# Recognizing a mixed aromatic and polar surface on a DUF4352 protein

This site asks a binder to do two kinds of chemistry at once. The target, a DUF4352 domain-containing protein from unclassified Synechococcaceae, presents aromatic rings and other nonpolar side chains among amides and charges. A partner has to cover the former without stripping water from polar groups and leaving them unpaired.

Target sequence: MIDVTGDRSDYEILQSQVERLFPSQSCLKLTVRMTNGKFFPINFWADSFRLTLGADTLAPSNALNQIVDANSTQTGEVAFTIPNAPANGSLRIRMGDIEGELTLQIC

Starting binder, a 91-residue miniprotein: VAAARVRLAFGDDDDGDSLERYRELTEDELRKRIRYAYELLQRLIELRRSVSGDVDDDEWRELDEFYYWLKRMLRALEDILRRLRRRRRAR

A model of the two together, with the target as the first chain:
């Protein structure tokens, strides 16, 4: 269940998936839906996302690169390489001067 | 395969340092970012010139803020690409 606040440009995490890669590392895959409520197009890049786990801040491991037209919705994937331990995390999303933060529980 | 459920809440936060991440992109990925940034910038320019009617001051401010952020990002991406190409030419 993903709870999205706001009625403007929003990001929704539709699904998250953890896939083990190595004994100490997994891939966290986020299926992200971006709703662009602005009257102008905006970029939808993996680079806008950061994941903080404890003291570490991680950049995405994939290269999502899309443009979302005005008043449109588009889905993409953002992936992170994470340790295999359970953790609480913070996902930050930055778009120009608009910033958002999401709390994640990684089991 | 496990599926995880996440809860989302938006709020204000600090700047992230994203420029270092762009240095890890391949030349092809970097060129695509630049091309998409240019395309997006051109769309914003045309929109600013062509919009008539009832766009309020707050909406114009949002467009201008995004427009200037995008220009700064494009300049940064181009600088990174120039440095990458300089390294390749000096090989």
């Amino acid at each position: 269940m993903i709870d999205v606040t706001g009625d403007r440009s929003d990001y929704e995490i539709l699904q998250s998936q953890v896939e083990r890669l190595f004994p100490s590392q997994s891939c966290l895959k986020l299926t992200v839906r971006m709703t662009n409520g602005k009257f102008f197009p905006i970029n939808f890049w993996a680079d806008s996302f950061r994941l903080t786990l404890g003291a570490d801040t991680l950049a995405p491991s994939n290269a999502l690169n899309q443009i979302v037209d005005a008043n449109s919705t588009q889905t993409g994937e953002v992936a992170f390489t994470i340790p295999n331990a359970p953790a609480n995390g913070s996902l930050r999303i930055r778009m120009g001067d608009i910033e958002g933060e999401l709390t994640l529980q990684i089991c | 395969v496990a599926a995880a459920r996440v809860r989302l809440a938006f709020g204000d936060d600090d700047d992230g340092d994203s420029l270092e991440r762009y240095r890890e992109l391949t030349e092809d990925e970097l060129r695509k970012r630049i091309r998409y940034a240019y395309e997006l910038l051109q769309r914003l320019i045309e929109l600013r010139r062509s919009v008539s009617g009832d766009v309020d001051d707050d909406e114009w401010r949002e467009l201008d803020e995004f427009y200037y952020w995008l220009k700064r990002m494009l300049r940064a991406l181009e600088d990174i690409l120039r440095r990458l190409r300089r390294r390749r030419r000096a090989r």

In the starting binder, helices 2 and 3 cover the target's F39, F40, P41, I42 and W45, while helix 1 meets its D47, R50 and R94. Each step alters the binder and is compared with the baseline, the best design so far. All structures and outcomes are computed, and none has been confirmed by experiment.

## Around the target's W45 and D47

The D17→R/R33→N variant is predicted to keep its affinity. R33, on helix 2, lies against the target's W45 and N65 and forms a salt bridge with D47. In a shifted pose, asparagine offers only a hydrogen bond to N65, while the new R17 on helix 1 grazes the target's R50 and T57. The salt bridge seems replaceable, and the baseline stands.

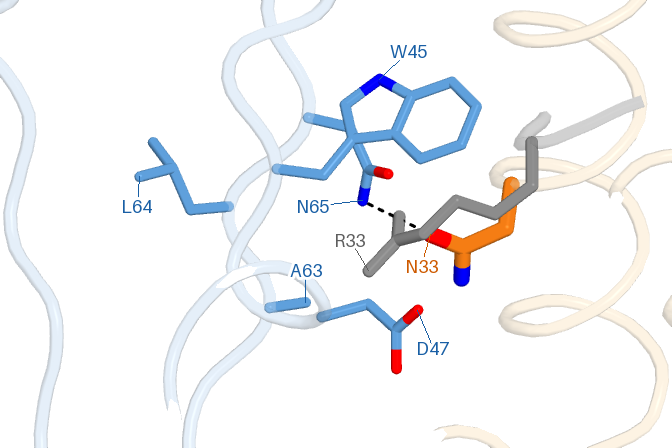
R33→N near the target's W45, D47 and N65, with the old side chain gray, the new one orange and target residues blue. Here and below, any dashes link polar atoms that lie close in one sampled model; a bond that most other predictions lack is treated as absent in the text.

Relative to the baseline, R33→H/W69→Q does not alter the predicted association. Histidine retains the packing on the target's W45 and N65 and exchanges the salt bridge for a hydrogen bond to N65. On helix 3, W69 rests on the target's N43 and G96, whereas glutamine only brushes G96. New contacts from the binder's R5 and V6 may offset that loss.

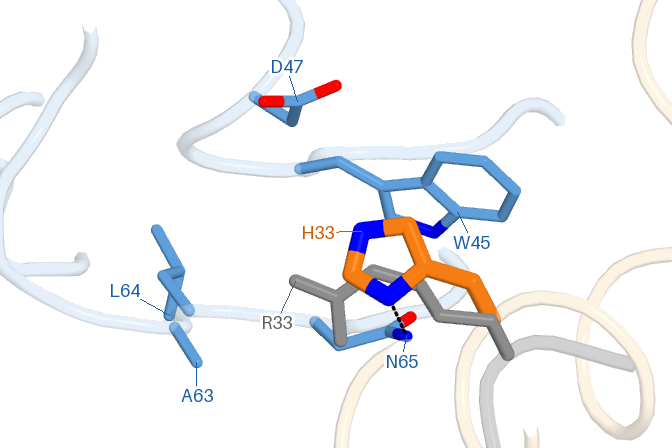
R33→H beside the target's W45, D47 and N65.

With R5→E/R72→A, the binder performs like the baseline in the prediction. Neither position, on strand 1 and helix 3 respectively, holds a steady target contact before or after. The pose shifts, but these charges appear to matter little.

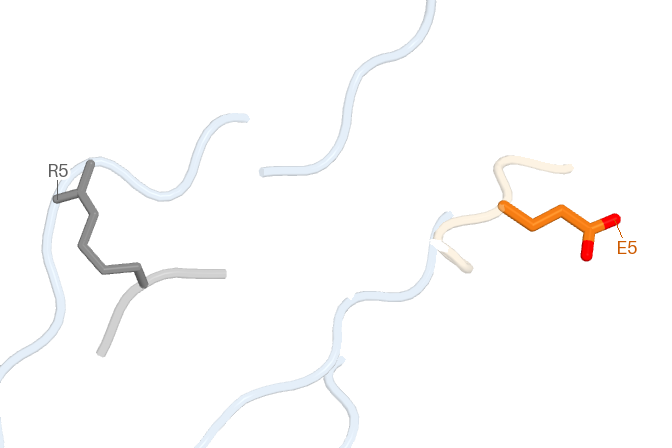
R5→E, with the old binder laid onto the new pose and no target residue close enough to draw.

## The target's F39–N43 segment and its surroundings

Set against the baseline, D13→S/L44→H has indistinguishable predicted binding. Loop position 13 makes no lasting contact in either form. L44, on helix 2, packs against the target's F40 and P41; in a shifted pose, histidine does the same and adds a hydrogen bond to the P41 backbone. A polar ring can evidently serve here.

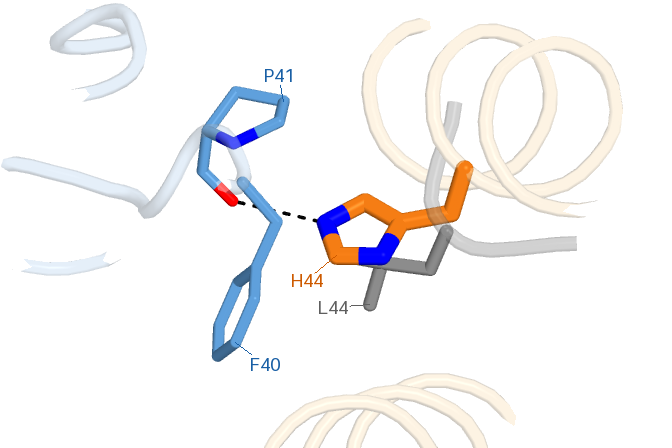
L44→H beside the target's F40 and P41.

The R43→W/L47→F variant loses a great deal of predicted affinity. In the baseline's helix 2, R43 lies on the target's P41 and pairs with D69, while L47 nestles against F39 and F40. The variant has no reliable pose. Loss of the charge pair or crowding by the larger rings could be responsible.

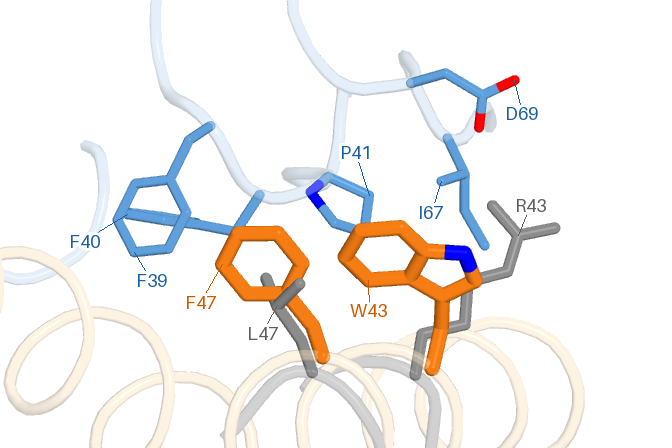
R43→W/L47→F laid onto the earlier design's pose, near the target's F39, F40, P41 and D69.

R43→N/L44→K sharply weakens the modelled association, and again no trustworthy pose emerges. Asparagine cannot form R43's salt bridge with the target's D69, and lysine brings a charge to where leucine covers the target's F40 and P41. Either could be costly, and this step cannot separate them.

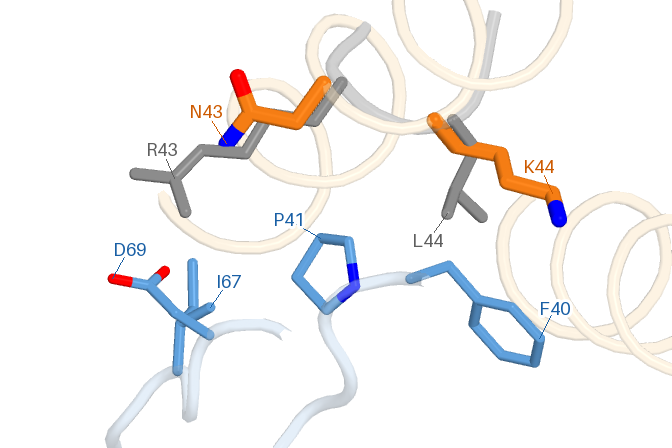
R43→N/L44→K laid onto the earlier design's pose, near the target's F40, P41 and D69.

Given D14→N/L47→V, the binder is expected to match the baseline. The pose shifts, and loop position 14 gives up a faint contact with the target's R94. Valine still reaches the target's F39 and F40, suggesting that a smaller aliphatic group suffices at position 47.

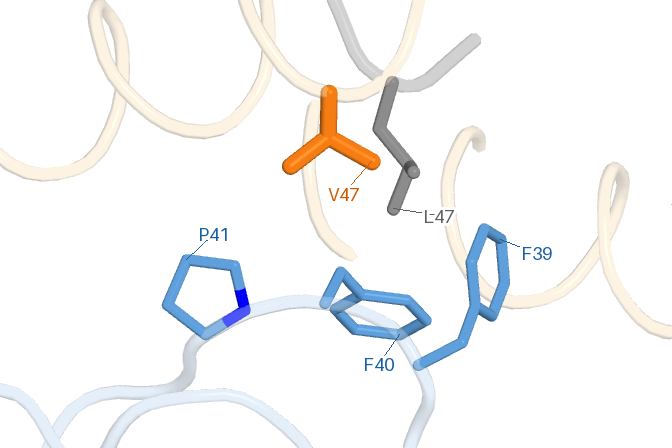
L47→V beside the target's F39, F40 and P41.

The computed binding of D13→E/R33→S cannot be told apart from the baseline's. Position 13 stays out of steady contact. In a shifted pose, serine gives up arginine's packing and salt bridge but hydrogen-bonds to the target's N65. Asparagine and histidine find the same partner, which may explain the tolerance at position 33.

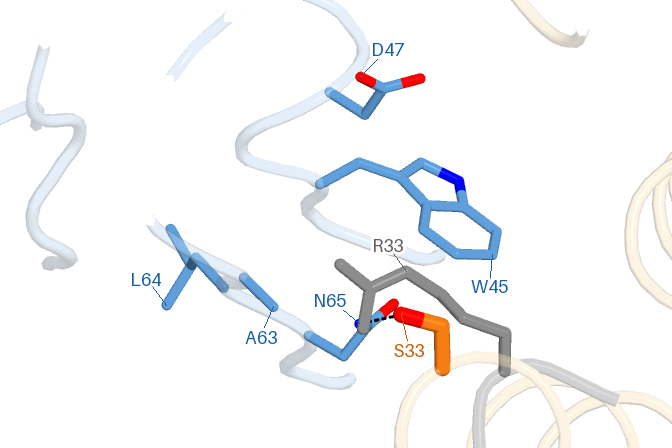
R33→S near the target's W45, D47 and N65.

The S18→H/F66→Y variant gains predicted affinity and becomes the baseline. On helix 3, tyrosine preserves phenylalanine's packing against the target's F40 and I42 and adds hydrogen bonds to both the backbone and side chain of N43. Its hydroxyl thus finds polar partners at the edge of a nonpolar patch. The binder's W60 also comes to rest on the target's F39. Position 18, on helix 1, has no steady contact either way, so Y66 is the likelier cause, although it is not tested alone.

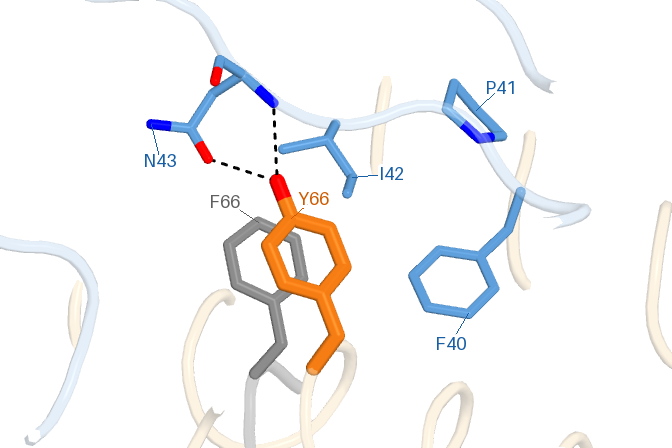
F66→Y beside the target's F40, I42 and N43.

Relative to this new baseline, L40→Y/R43→D greatly weakens the predicted association, leaving no credible pose. L40, on helix 2, fits among the target's P41, N43 and I67, where tyrosine may be too large. Aspartate at binder position 43 would confront the target's D69 with a like charge. Every variant lacking R43 fares very poorly, but each carries a second substitution at the interface.

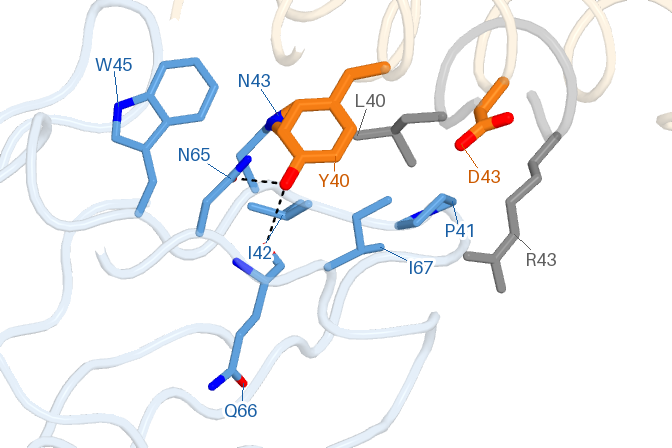
L40→Y/R43→D near the target's P41, N43 and I67.

## Helix 1 and the target's R50

With R21→F/E24→R, the binder outperforms the baseline in the prediction, and both substitutions are carried forward. R21 packs against the target's R50 and R94 and makes a backbone hydrogen bond to R50, but it also brings like charges together. Phenylalanine removes that repulsion and lies against the target's D47, R50 and A59. Position 24 loses a glancing contact with A59.

As the pose shifts, the binder's H18 takes up a backbone hydrogen bond to R50 and packs on R94, and its D15 forms a salt bridge with R94. Neutral packing beside the target's arginines plausibly explains the gain, though the two substitutions are not separated.

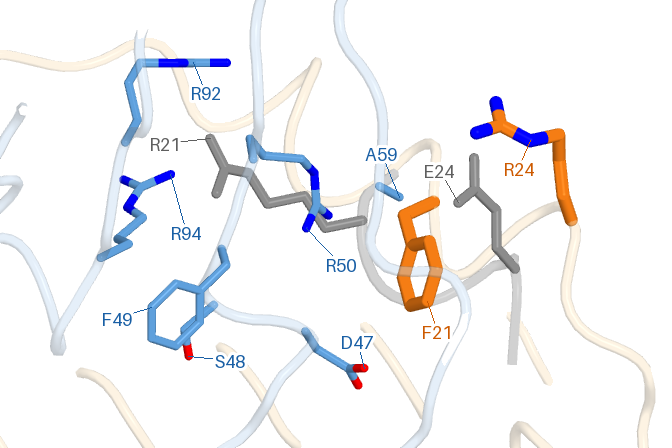
R21→F/E24→R near the target's D47, R50, A59 and R94.

Set against the baseline, F21→N/L44→V shows inferior predicted binding and is dropped. Asparagine keeps only the contact with the target's A59, leaving D47 and R50. Valine, on helix 2, no longer packs steadily on the target's F40 and P41, which both leucine and histidine reach. Either side chain may simply be too small.

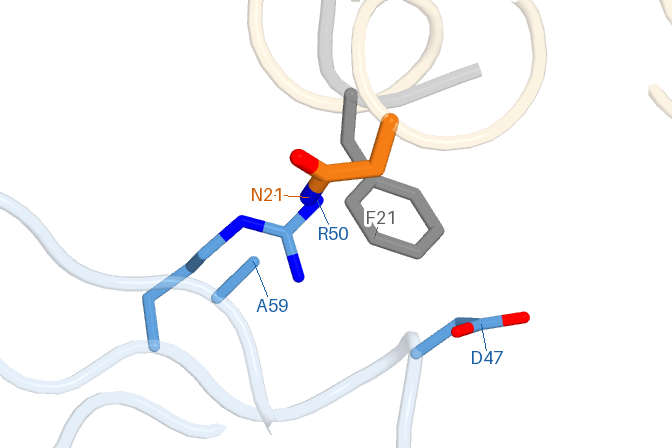
F21→N near the target's D47, R50 and A59.

## Strand 1 and the neighboring helical contacts

The A4→I/F10→L variant is expected to retain its affinity. In the current baseline, A4 on strand 1 pairs its backbone with the target's I13 and touches L102; isoleucine packs on L104 instead. Loop position 10 loses its contact with the target's I98. This edge seems able to rearrange at little cost.

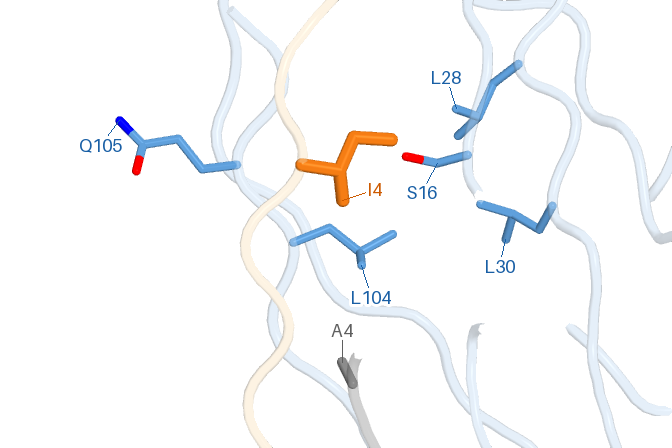
A4→I, with the old binder laid onto the new pose, near the target's L28, L30 and L104.

L8→H/Y66→I weakens the modelled association severely. Histidine abandons the packing of loop residue L8 on the target's Y11 and M95. In a shifted pose, isoleucine touches the target's F40 and M95 but loses I42 and the hydrogen bonds to N43. Because the L8–Y11 contact also vanishes in the preceding step without penalty, suspicion falls more on the loss of tyrosine, though L8 may contribute.

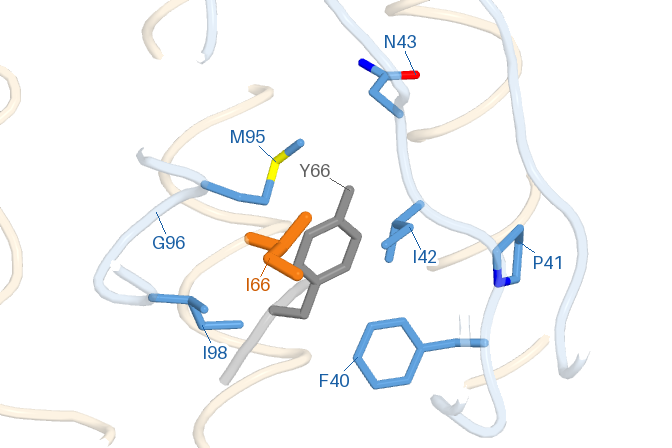
Y66→I near the target's F40, I42, N43 and M95.

Carrying R5→P/A9→V, the binder is predicted to perform like the baseline. R5 now forms a salt bridge with the target's E12 but also sits near the target's R33, a like charge. Proline loses both interactions and merely skims the target's L102 and T103, so attraction and repulsion may cancel. Loop position 9 trades faint contacts with the target's I98 and E99 for equally faint ones with G100 and E101.

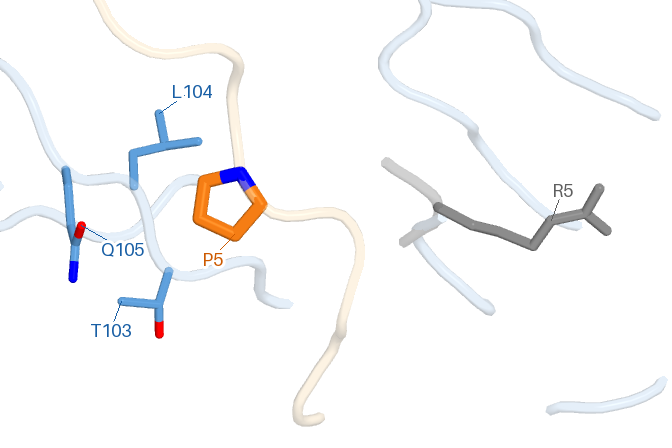
R5→P, with the old binder laid onto the new pose, near the target's T103, L104 and Q105.

The A4→V/D15→I variant proves inferior to the baseline in computed binding and is set aside. The pose shifts, with valine pairing its backbone to the target's Y11 instead of I13 and packing on I93, G100 and L102. On helix 1, isoleucine forfeits D15's salt bridge to the target's R94, and the binder's H18 loses its hold on R50 and R94. Since position 4 accepts isoleucine, the disruption along helix 1 seems the likelier cause.

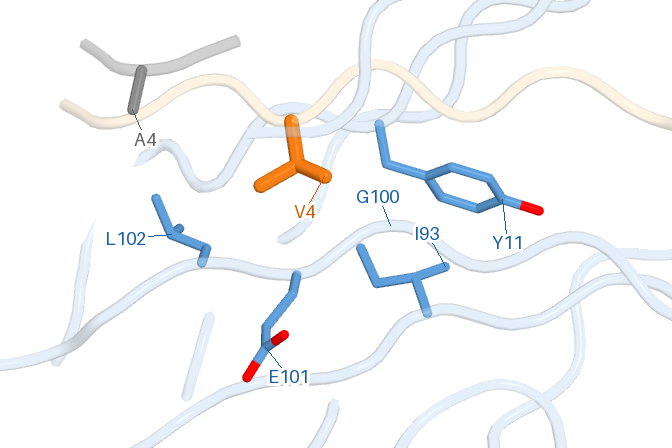
A4→V, with the old binder laid onto the new pose, near the target's Y11, I93 and L102.

The D13→W/F21→Y variant keeps its predicted affinity. Tryptophan removes a like-charge approach to the target's E99, packs on R94, D97 and E99, and hydrogen-bonds to the D97 backbone. Tyrosine stays on the target's D47 and A59, gaining a hydrogen bond to D47 but leaving R50. The contacts do not explain why these additions bring no net gain.

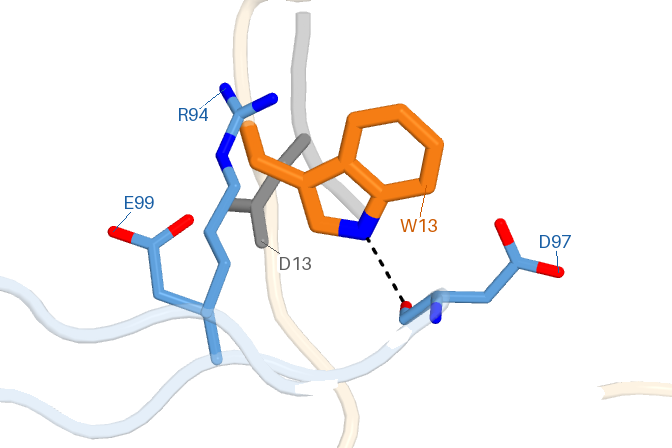
D13→W beside the target's R94, D97 and E99.

Relative to the baseline, R5→E/E59→Q leaves the modelled association unchanged. In a shifted pose, position 5 again loses its salt bridge with the target's E12, and only grazes E99. On helix 3, glutamine lies against the target's F39 just as glutamate does, so that contact apparently needs no charge.

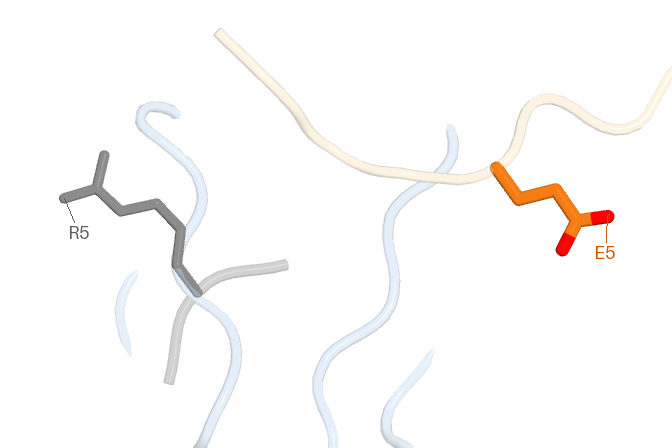
R5→E, with the old binder laid onto the new pose and no target residue within drawing range.

With F21→L/R72→K, the binder is expected to perform like the baseline. Leucine reproduces phenylalanine's packing on the target's D47, R50 and A59, suggesting that uncharged bulk matters more than aromaticity. Lysine fails to hold the salt bridge that R72 now makes with the target's D97, at no apparent cost.

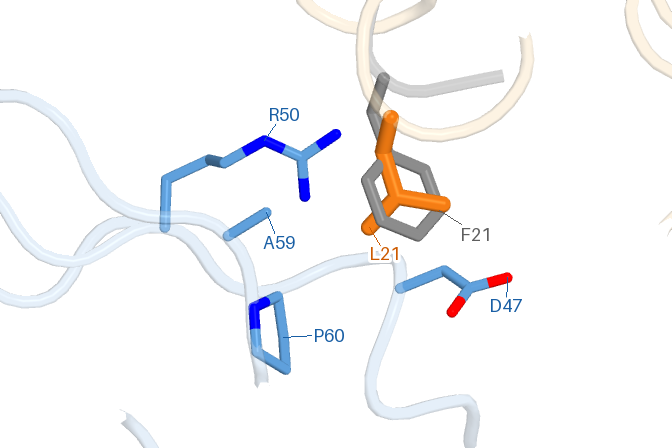
F21→L beside the target's D47, R50 and A59.

## What the target wants from a binder

The best design combines S18→H/F66→Y with R21→F/E24→R. It has a confidently modelled interface and is predicted to bind far better than the starting binder.

Final sequence: VAAARVRLAFGDDDDGDHLEFYRRLTEDELRKRIRYAYELLQRLIELRRSVSGDVDDDEWRELDEYYYWLKRMLRALEDILRRLRRRRRAR

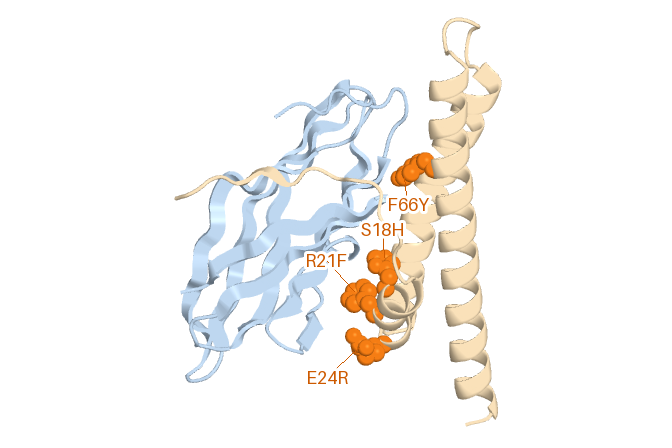
The final complex, with the target pale blue, the binder pale orange and the side chains that differ from the start as orange spheres.

The predictions favor a close-fitting cover over the target's F39, F40, P41 and I42, with polar groups matched at its rim. Binder position 66 does best as tyrosine, which both packs and hydrogen-bonds to the target's N43. Binder positions 40, 44 and 47 suit leucine, with histidine tolerated at 44 and valine at 47. R43, paired with the target's D69, is worth keeping. On helix 1, position 21 favors a sizeable uncharged side chain (phenylalanine, tyrosine or leucine) beside the target's R50, and position 15 an aspartate facing the target's R94. Binder positions 5, 13, 33 and 72 are permissive, even where they form salt bridges.

The changes to avoid are large aromatics at binder positions 40 and 47, lysine or valine at 44, arginine or asparagine at 21, and the loss of D15, R43 or the ring at 66. Because all substitutions come in pairs, these assignments to single positions remain inferences.